# Exploring a minibinder for a Dysgonomonas DUF4286 protein

The target, a DUF4286 family protein from an unclassified Dysgonomonas: MFIYNTTFHIDDDILDDGLVFLKKVYIPQALVSGELYEARLSFIHHQHEESGSSFSLQFRTQSVEDLNNWAQTDGFILQQKMVELFGNKMTGFNTLLEEIDFYK

The starting minibinder, 85 residues long: SSALRYLRDVLEKAIEEAEQGDPEAIERAEEAFEFMAQNGIGMDDLGMTEEDEKELNRLIAQLMELNQRFLQQQIAMIMAAKKNQ

Predicted complex (target, then binder):
Amino acid sequence: MFIYNTTFHIDDDILDDGLVFLKKVYIPQALVSGELYEARLSFIHHQHEESGSSFSLQFRTQSVEDLNNWAQTDGFILQQKMVELFGNKMTGFNTLLEEIDFYK
Amino acid sequence: SSALRYLRDVLEKAIEEAEQGDPEAIERAEEAFEFMAQNGIGMDDLGMTEEDEKELNRLIAQLMELNQRFLQQQIAMIMAAKKNQ
């Protein structure tokens, strides 16, 4: 089981638009193929006040094969949309996590 | 502005390092964004011309594309390791 994490940073003046994009465009489109599932969008709290806001968006995926297919299709399109809409004011950098164990 | 020059220099270096295959180059670029944010410096504070904005947008897009290439490389290594078991 893998987790695909993207850490987004959204500048203050486009924060509302950036969040609308994540919630109404990015996440719904990312889930269409079923290759990614269980979307979790989290605000990242910092101990110090800073310019802009950071968010973690995580999806589960069953395999790196599924993730690779998604990244080359929906993932590519969604990244292009983000860049076209927001330029330098919204960034997203991804990290691949492998779930070792799941505890309840 | 000096903050703009700092950011552009860091991003240009990170892109060069990432193109040479350094997987930590993306993290160093992310740290520069975080450093600016922690000091209260947003994109509107950089005093950018239209040309500056276009160049910064290009550098950021290039860096995110390189991040995707590293993801693909990680995926390929995991798939190769599975075949060798």

The site spans target strands (including Phe2, Tyr4, Phe93 and Asn94), helices (including Val64 and Glu65) and loops (around Asp11, Ser51 and Asn88). The binder meets it with helix 2, helix 3 and the loop between them. Every structure and effect here is computed, and none is measured. Each mutant is built on the working design, the best so far, and compared with it.

## 1. p.Gln38His and p.Glu65Tyr

Binder Gln38, in helix 2, grazes target His48, Glu49 and Glu50, while binder Glu65, in helix 3, skims target Gln79. Do these mutations disrupt the predicted association?

No, it is essentially unaffected. His38 hydrogen-bonds to target His48 and Glu50 and rests against the former, while Tyr65 stays peripheral. The added contacts bring no net benefit, so neither mutation is kept.

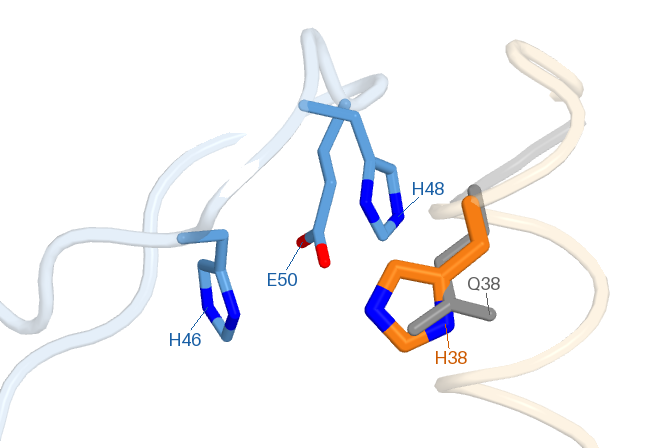
Binder p.Gln38His with target His46, His48 and Glu50, showing the old side chain in gray, the new in orange and target residues in blue. These views use one predicted model apiece and draw its polar contacts as dashes; the text counts only contacts that most of the models share.

## 2. p.Glu53Asn and p.Asn57Asp

In helix 3, binder Glu53 only brushes target Asn88. Binder Asn57 lies against target Gly87 and Asn88, hydrogen-bonding to the latter's backbone and side chain. Does this mutant show enhanced predicted affinity?

Yes, enhanced, and both mutations join the working design. Asn53 gains a hydrogen bond to Asn88, and Asp57 preserves its predecessor's bonds. Short polar side chains seem to suit this target loop, though neither mutation can be credited alone.

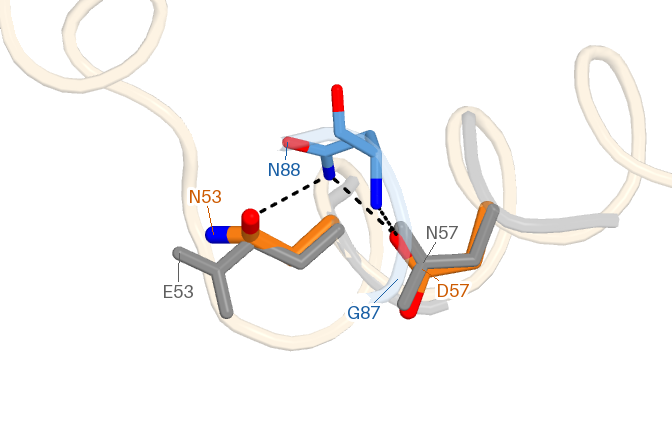
Binder p.Asn57Asp and p.Glu53Asn with target Gly87 and Asn88.

## 3. p.Glu30Met

Binder Glu30, in helix 2, leans on the ring of target Phe93. Would the mutant be expected to bind less well?

Yes, less well, so Glu30 stays. Methionine also touches Phe93, while a hydrogen bond from binder Gln38 to target His48 disappears. The local contacts offer no explanation, but a charged tip may suit this position better than a wholly nonpolar chain.

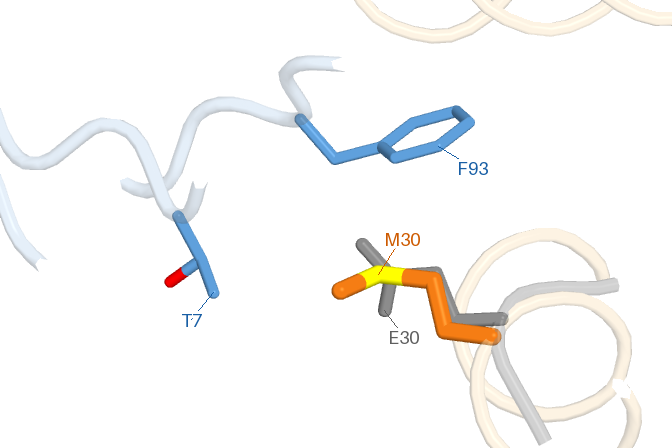
Binder p.Glu30Met with target Thr7 and Phe93.

## 4. p.Ile41Glu and p.Gly42Asn

In the binder's loop, Ile41 grazes target Ser51, and the Gly42 backbone hydrogen-bonds to it. Is predicted binding lower or higher after these mutations?

Lower, and both are dropped. Glu41 takes over the backbone bond to Ser51 but sits near negatively charged target Asp12. Asn42 has no lasting contact, and binder Asp44 loses its salt bridge to target Lys89. Charge repulsion or the loss of glycine's flexibility could be responsible.

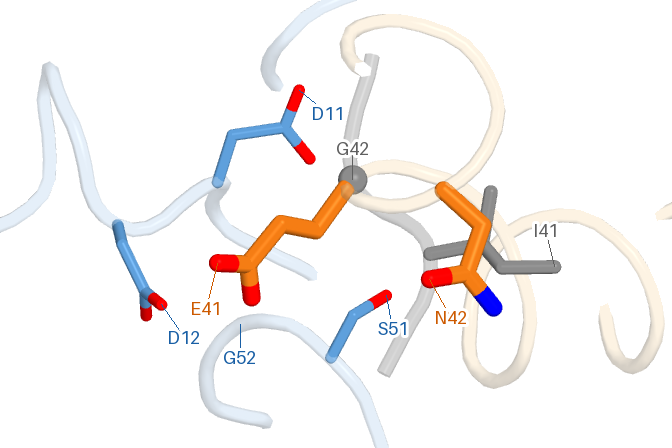
Binder p.Ile41Glu and p.Gly42Asn with target Asp11, Asp12, Ser51 and Gly52.

## 5. p.Met79Leu

Binder Met79, late in helix 3, rests against target Glu65. Does leucine disrupt the modelled association?

No, it is about the same, and the working design stands. Leu79 touches target Val64 as well as Glu65, suggesting that either hydrophobic side chain can cover this patch.

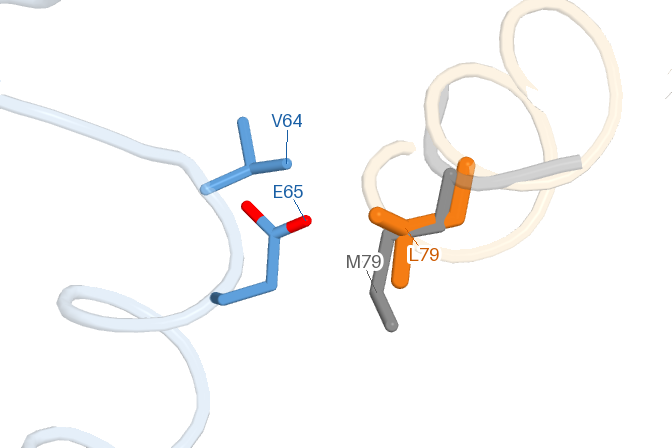
Binder p.Met79Leu with target Val64 and Glu65.

## 6. p.Asp57Arg

Binder Asp57 sits against target Gly87 and hydrogen-bonds to target Asn88. Does arginine enhance predicted affinity?

No, it is greatly diminished, and Asp57 stays. Arg57 touches Asn88 without the hydrogen bonds. The binder shifts, and its helix 2 loses contacts with target Glu50, Ser51 and Phe93. A long, positive side chain probably cannot reproduce the close bonding of aspartate or asparagine.

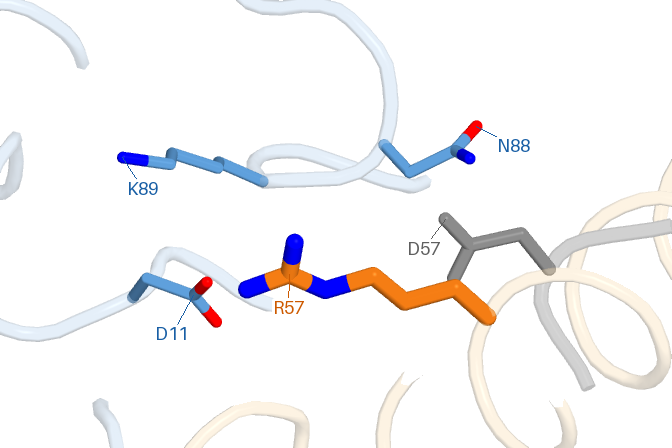
Binder p.Asp57Arg with target Asp11, Asn88 and Lys89, the old binder overlaid on the new pose.

## 7. p.Asp44His and p.Asn67Tyr

Binder Asp44, in the loop, forms a salt bridge with target Lys89 but lies near the like charges of target Asp11 and Asp13. Binder Asn67, in helix 3, contacts target Phe93 and hydrogen-bonds to Asn94. Would this mutant be expected to bind less well?

Yes, far less well, and it is discarded. No reliable placement of the binder emerges, so new contacts cannot be read. Losing the salt bridge or crowding the strand with tyrosine are both plausible causes.

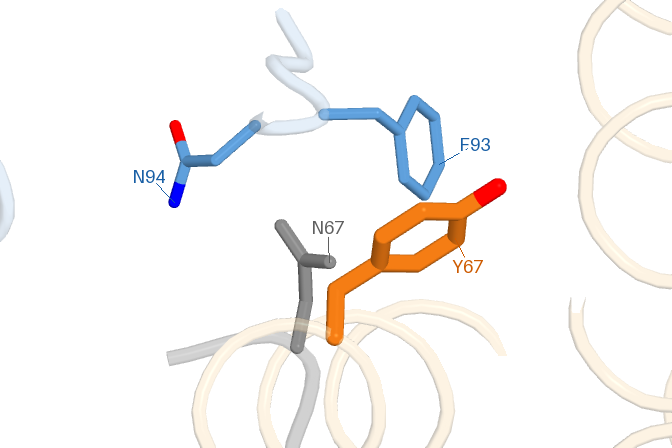
Binder p.Asn67Tyr with target Phe93 and Asn94.

## 8. p.Ile41Leu and p.Leu63Ile

Binder Ile41 skims target Ser51, while binder Leu63, in helix 3, presses on target Phe93. Is predicted binding lower or higher with these swaps?

Neither; it is essentially the same, and they are not kept. Each new residue makes its predecessor's contact, although binder Met64 slips off Phe93. Preserving size and hydrophobicity appears sufficient here.

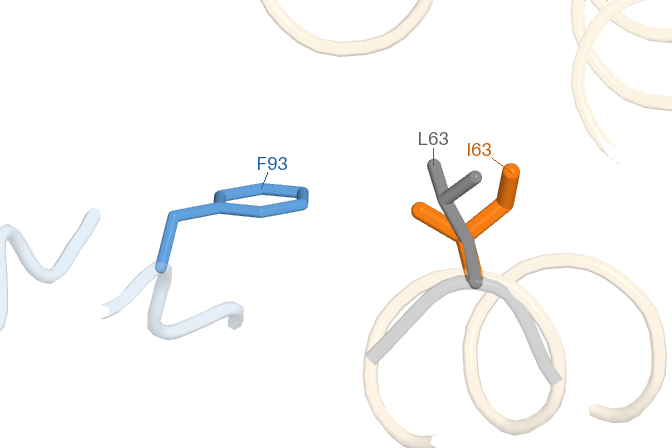
Binder p.Leu63Ile with target Phe93.

## 9. p.Asn67Asp

Binder Asn67 lies against target Phe93 and hydrogen-bonds to the backbone and side chain of target Asn94. Does aspartate disrupt the predicted association?

No, it promotes it, and Asp67 enters the working design. The local contacts persist, binder Gln68 gains a hydrogen bond to target Tyr4, and binder Ala37 gains a backbone bond to target Glu50, though Gln38 loses its bond to target His48. A carboxylate may accept hydrogen bonds from Asn94 more strongly while occupying the same space.

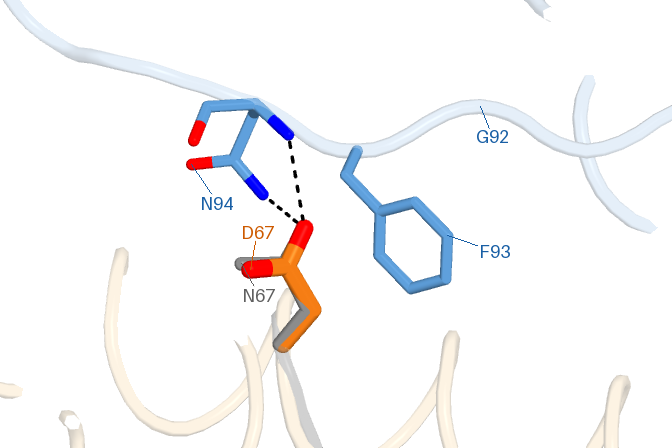
Binder p.Asn67Asp with target Gly92, Phe93 and Asn94.

## 10. p.Glu30His and p.Ile78Val

Binder Glu30 leans on target Phe93, and binder Ile78, in helix 3, covers target Phe2 and Val64. Does this mutant show enhanced predicted affinity?

No, it is sharply diminished, and neither mutation is kept. His30 only grazes target Thr7 and Phe93, and binder Leu63 also leaves that ring. Val78 retains its partners with a smaller side chain. Looser packing at either position could contribute.

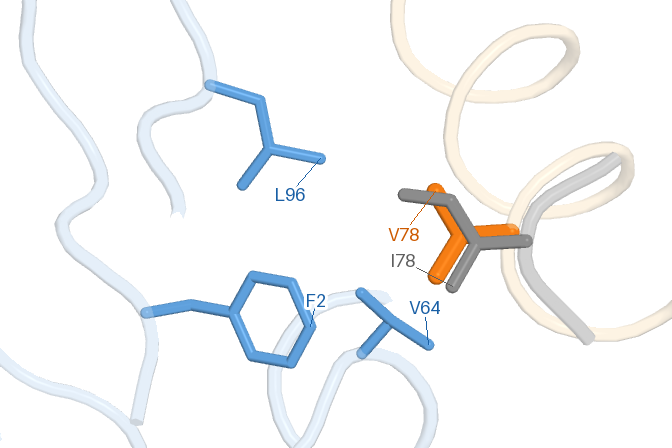
Binder p.Ile78Val with target Phe2, Val64 and Leu96.

## 11. p.Asp22Asn and p.Met79Leu

Binder Asp22 lies in a loop with no persistent target contact, while binder Met79 now touches target Val64 and Glu65. Would this mutant be expected to bind less well?

No, it is predicted to bind better, and both mutations carry forward. Asn22 remains off the interface, Leu79 keeps the same partners, and binder Gln38 settles against target Glu50 as Ala37 releases it. These contacts do not explain the gain. Removing a negative charge might help against an acidic target, but although Leu79 alone was neutral on an earlier background, Asn22 is never tested alone.

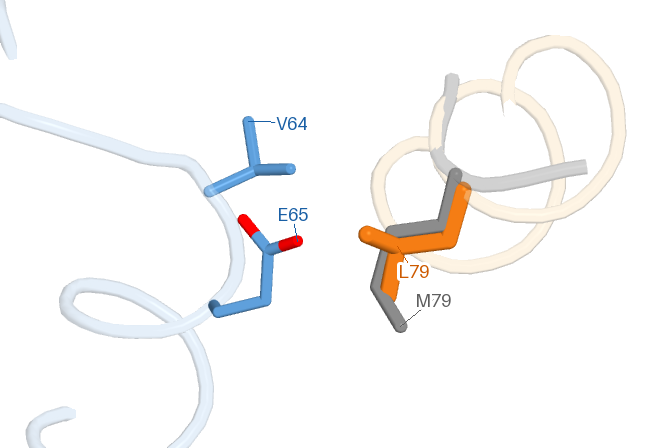
Binder p.Met79Leu with target Val64 and Glu65.

## 12. p.Leu7Phe and p.Ile60Val

Binder Leu7, in helix 1, has no regular target contact, and binder Ile60, in helix 3, rests on target Asn88. Is predicted binding lower or higher afterward?

Neither; it hardly changes, so the working design stands. Phe7 stays off the interface and Val60 still reaches Asn88, suggesting that position 60 tolerates a slightly smaller side chain.

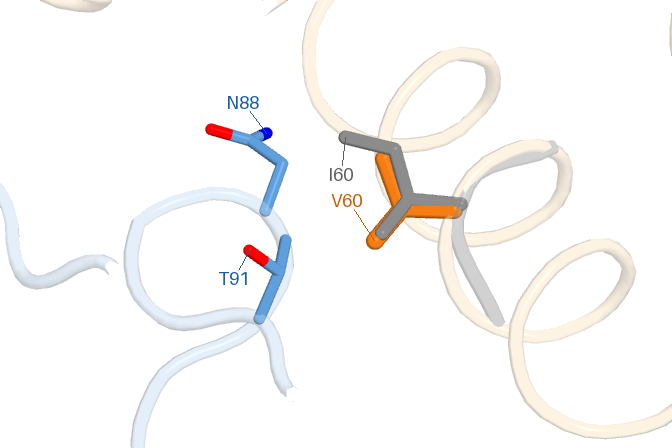
Binder p.Ile60Val with target Asn88 and Thr91.

## 13. p.Met43Leu and p.Asp67Ala

Binder Met43, in the loop, touches target Asn88 and hydrogen-bonds through its backbone to target Asp11. Binder Asp67 contacts target Phe93 and bonds to Asn94. Do these mutations disrupt the predicted association?

Yes, severely, and both are dropped. The binder has no dependable modelled position. Alanine cannot make side-chain hydrogen bonds to Asn94, a likely cost, but Leu43 may share the blame.

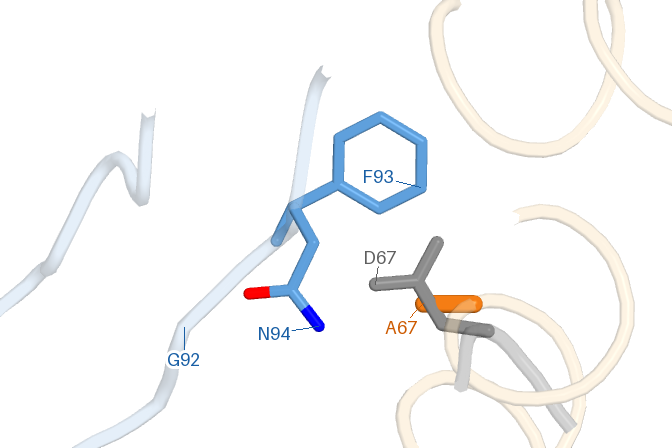
Binder p.Asp67Ala with target Gly92, Phe93 and Asn94.

## 14. p.Asn53Tyr and p.Gln72Leu

Binder Asn53 hydrogen-bonds to target Asn88. Binder Gln72, in helix 3, brushes the target's Asn68 and Gln72. Does this mutant show enhanced predicted affinity?

No, it is much diminished, and the mutant is discarded. Tyr53 merely skims target Asn88 and Lys89, Leu72 remains marginal, and binder Gln68 loses its bond to target Tyr4. The larger side chains may be giving up hydrogen bonding for little packing in return.

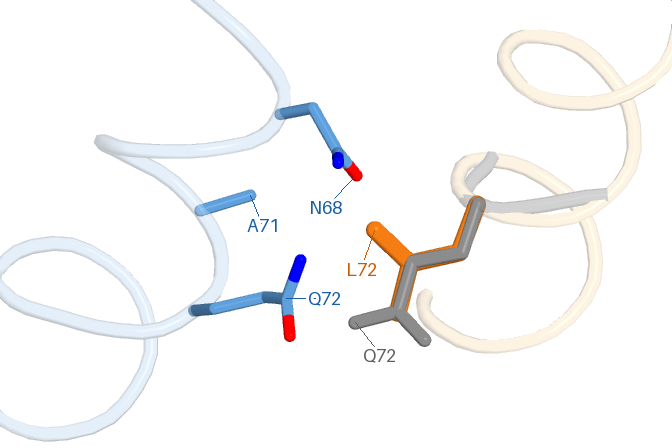
Binder p.Gln72Leu with target Asn68, Ala71 and Gln72.

## 15. p.Glu30Trp and p.Asn53His

Binder Glu30 rests on target Phe93, and binder Asn53 bonds to target Asn88. Would the mutant be expected to bind less well?

Yes, far less well, so neither mutation is kept. Trp30 reaches target Thr91 as well as Phe93, but binder Phe33 loses Phe93 and binder Met43 loses its bond to target Asp11. His53 only brushes Asn88. Crowding by tryptophan and the missing hydrogen bonds are possible causes that this pair cannot separate.

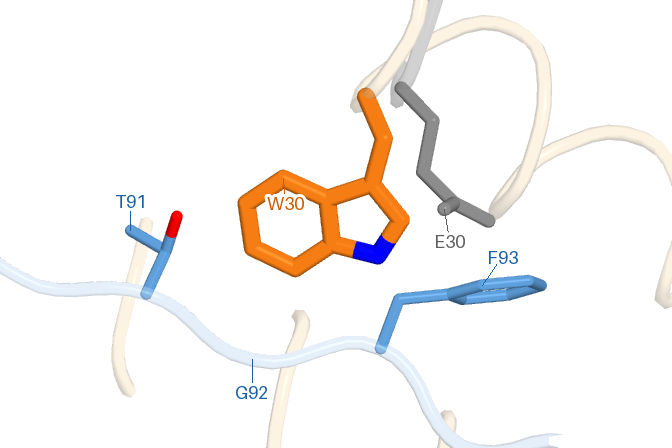
Binder p.Glu30Trp with target Thr91, Gly92 and Phe93.

## 16. p.Met43Leu and p.Gln68Met

Binder Met43 touches target Asn88 and makes a backbone bond to target Asp11. Binder Gln68, in helix 3, hydrogen-bonds to target Tyr4. Is predicted binding lower or higher with these replacements?

Lower, and both are dropped. Leu43 keeps Asn88 but loses the Asp11 bond, while Met68 trades the Tyr4 bond for contact with target Ala71. Either loss could matter. The milder decline hints that Ala67 contributed to mutant 13's result.

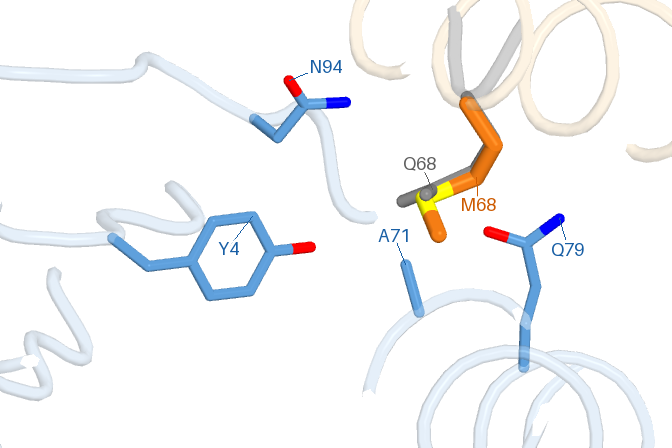
Binder p.Gln68Met with target Tyr4, Ala71, Gln79 and Asn94.

## 17. p.Glu34Asp and p.Lys82His

Binder Glu34, in helix 2, grazes target Glu50. Binder Lys82, near the end of helix 3, forms a salt bridge with target Glu65. Do these mutations disrupt the predicted association?

Yes, and neither is kept. Neither new residue holds a target contact. Histidine is shorter than lysine and mostly uncharged, making the lost salt bridge a plausible cause, though Asp34 may contribute.

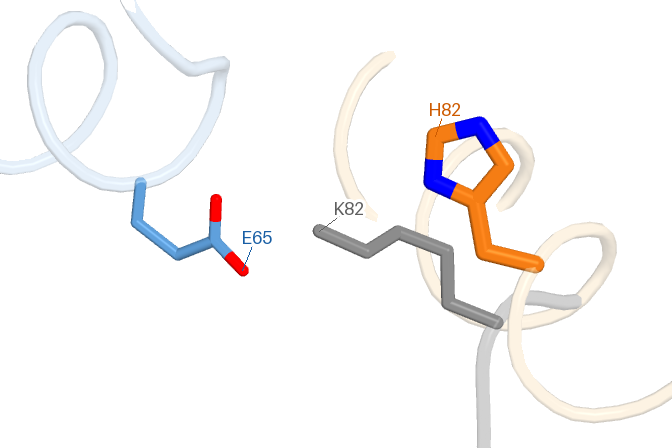
Binder p.Lys82His with target Glu65.

## The final design

The best design overall is mutant 11, carrying p.Asp22Asn, p.Glu53Asn, p.Asn57Asp, p.Asn67Asp and p.Met79Leu. It is predicted to bind far better than the starting design, with a confidently modelled interface.

Its sequence: SSALRYLRDVLEKAIEEAEQGNPEAIERAEEAFEFMAQNGIGMDDLGMTEEDNKELDRLIAQLMELDQRFLQQQIAMILAAKKNQ

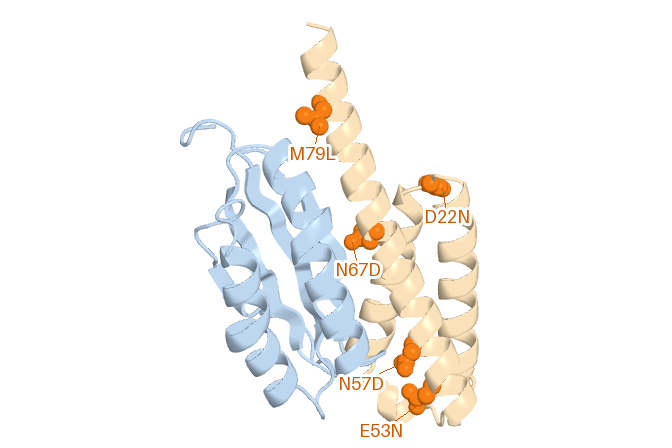
The final complex, with the target in pale blue, the binder in pale orange and side chains that differ from the start as orange spheres.

## What this target wants

The predictions favor short polar side chains facing the target's Asn88 and Asn94: asparagine at binder position 53 and aspartate at 57 and 67. Arginine at 57 fares badly, as do the paired mutants carrying rings at 53 or tyrosine or alanine at 67.

Hydrophobic packing accompanies those bonds. Binder Ile26, Phe33, Leu63 and Met64 surround target Phe93, while Leu71, Ile75, Ile78 and Leu79 cover the patch around target Phe2, Tyr4, Val64 and Leu96. Conservative swaps at binder positions 60, 63 and 79 appear tolerated. Binder position 30 is best left as glutamate, despite its aromatic neighbor.

The predictions also favor retaining binder Gly42 and Met43 with their backbone bonds, Gln68 opposite target Tyr4, and the salt bridges from binder Asp44 to target Lys89 and binder Lys82 to target Glu65, although this evidence comes from paired mutations. They suggest avoiding new negative charge beside target Asp12, and trading hydrogen bonds for bulk.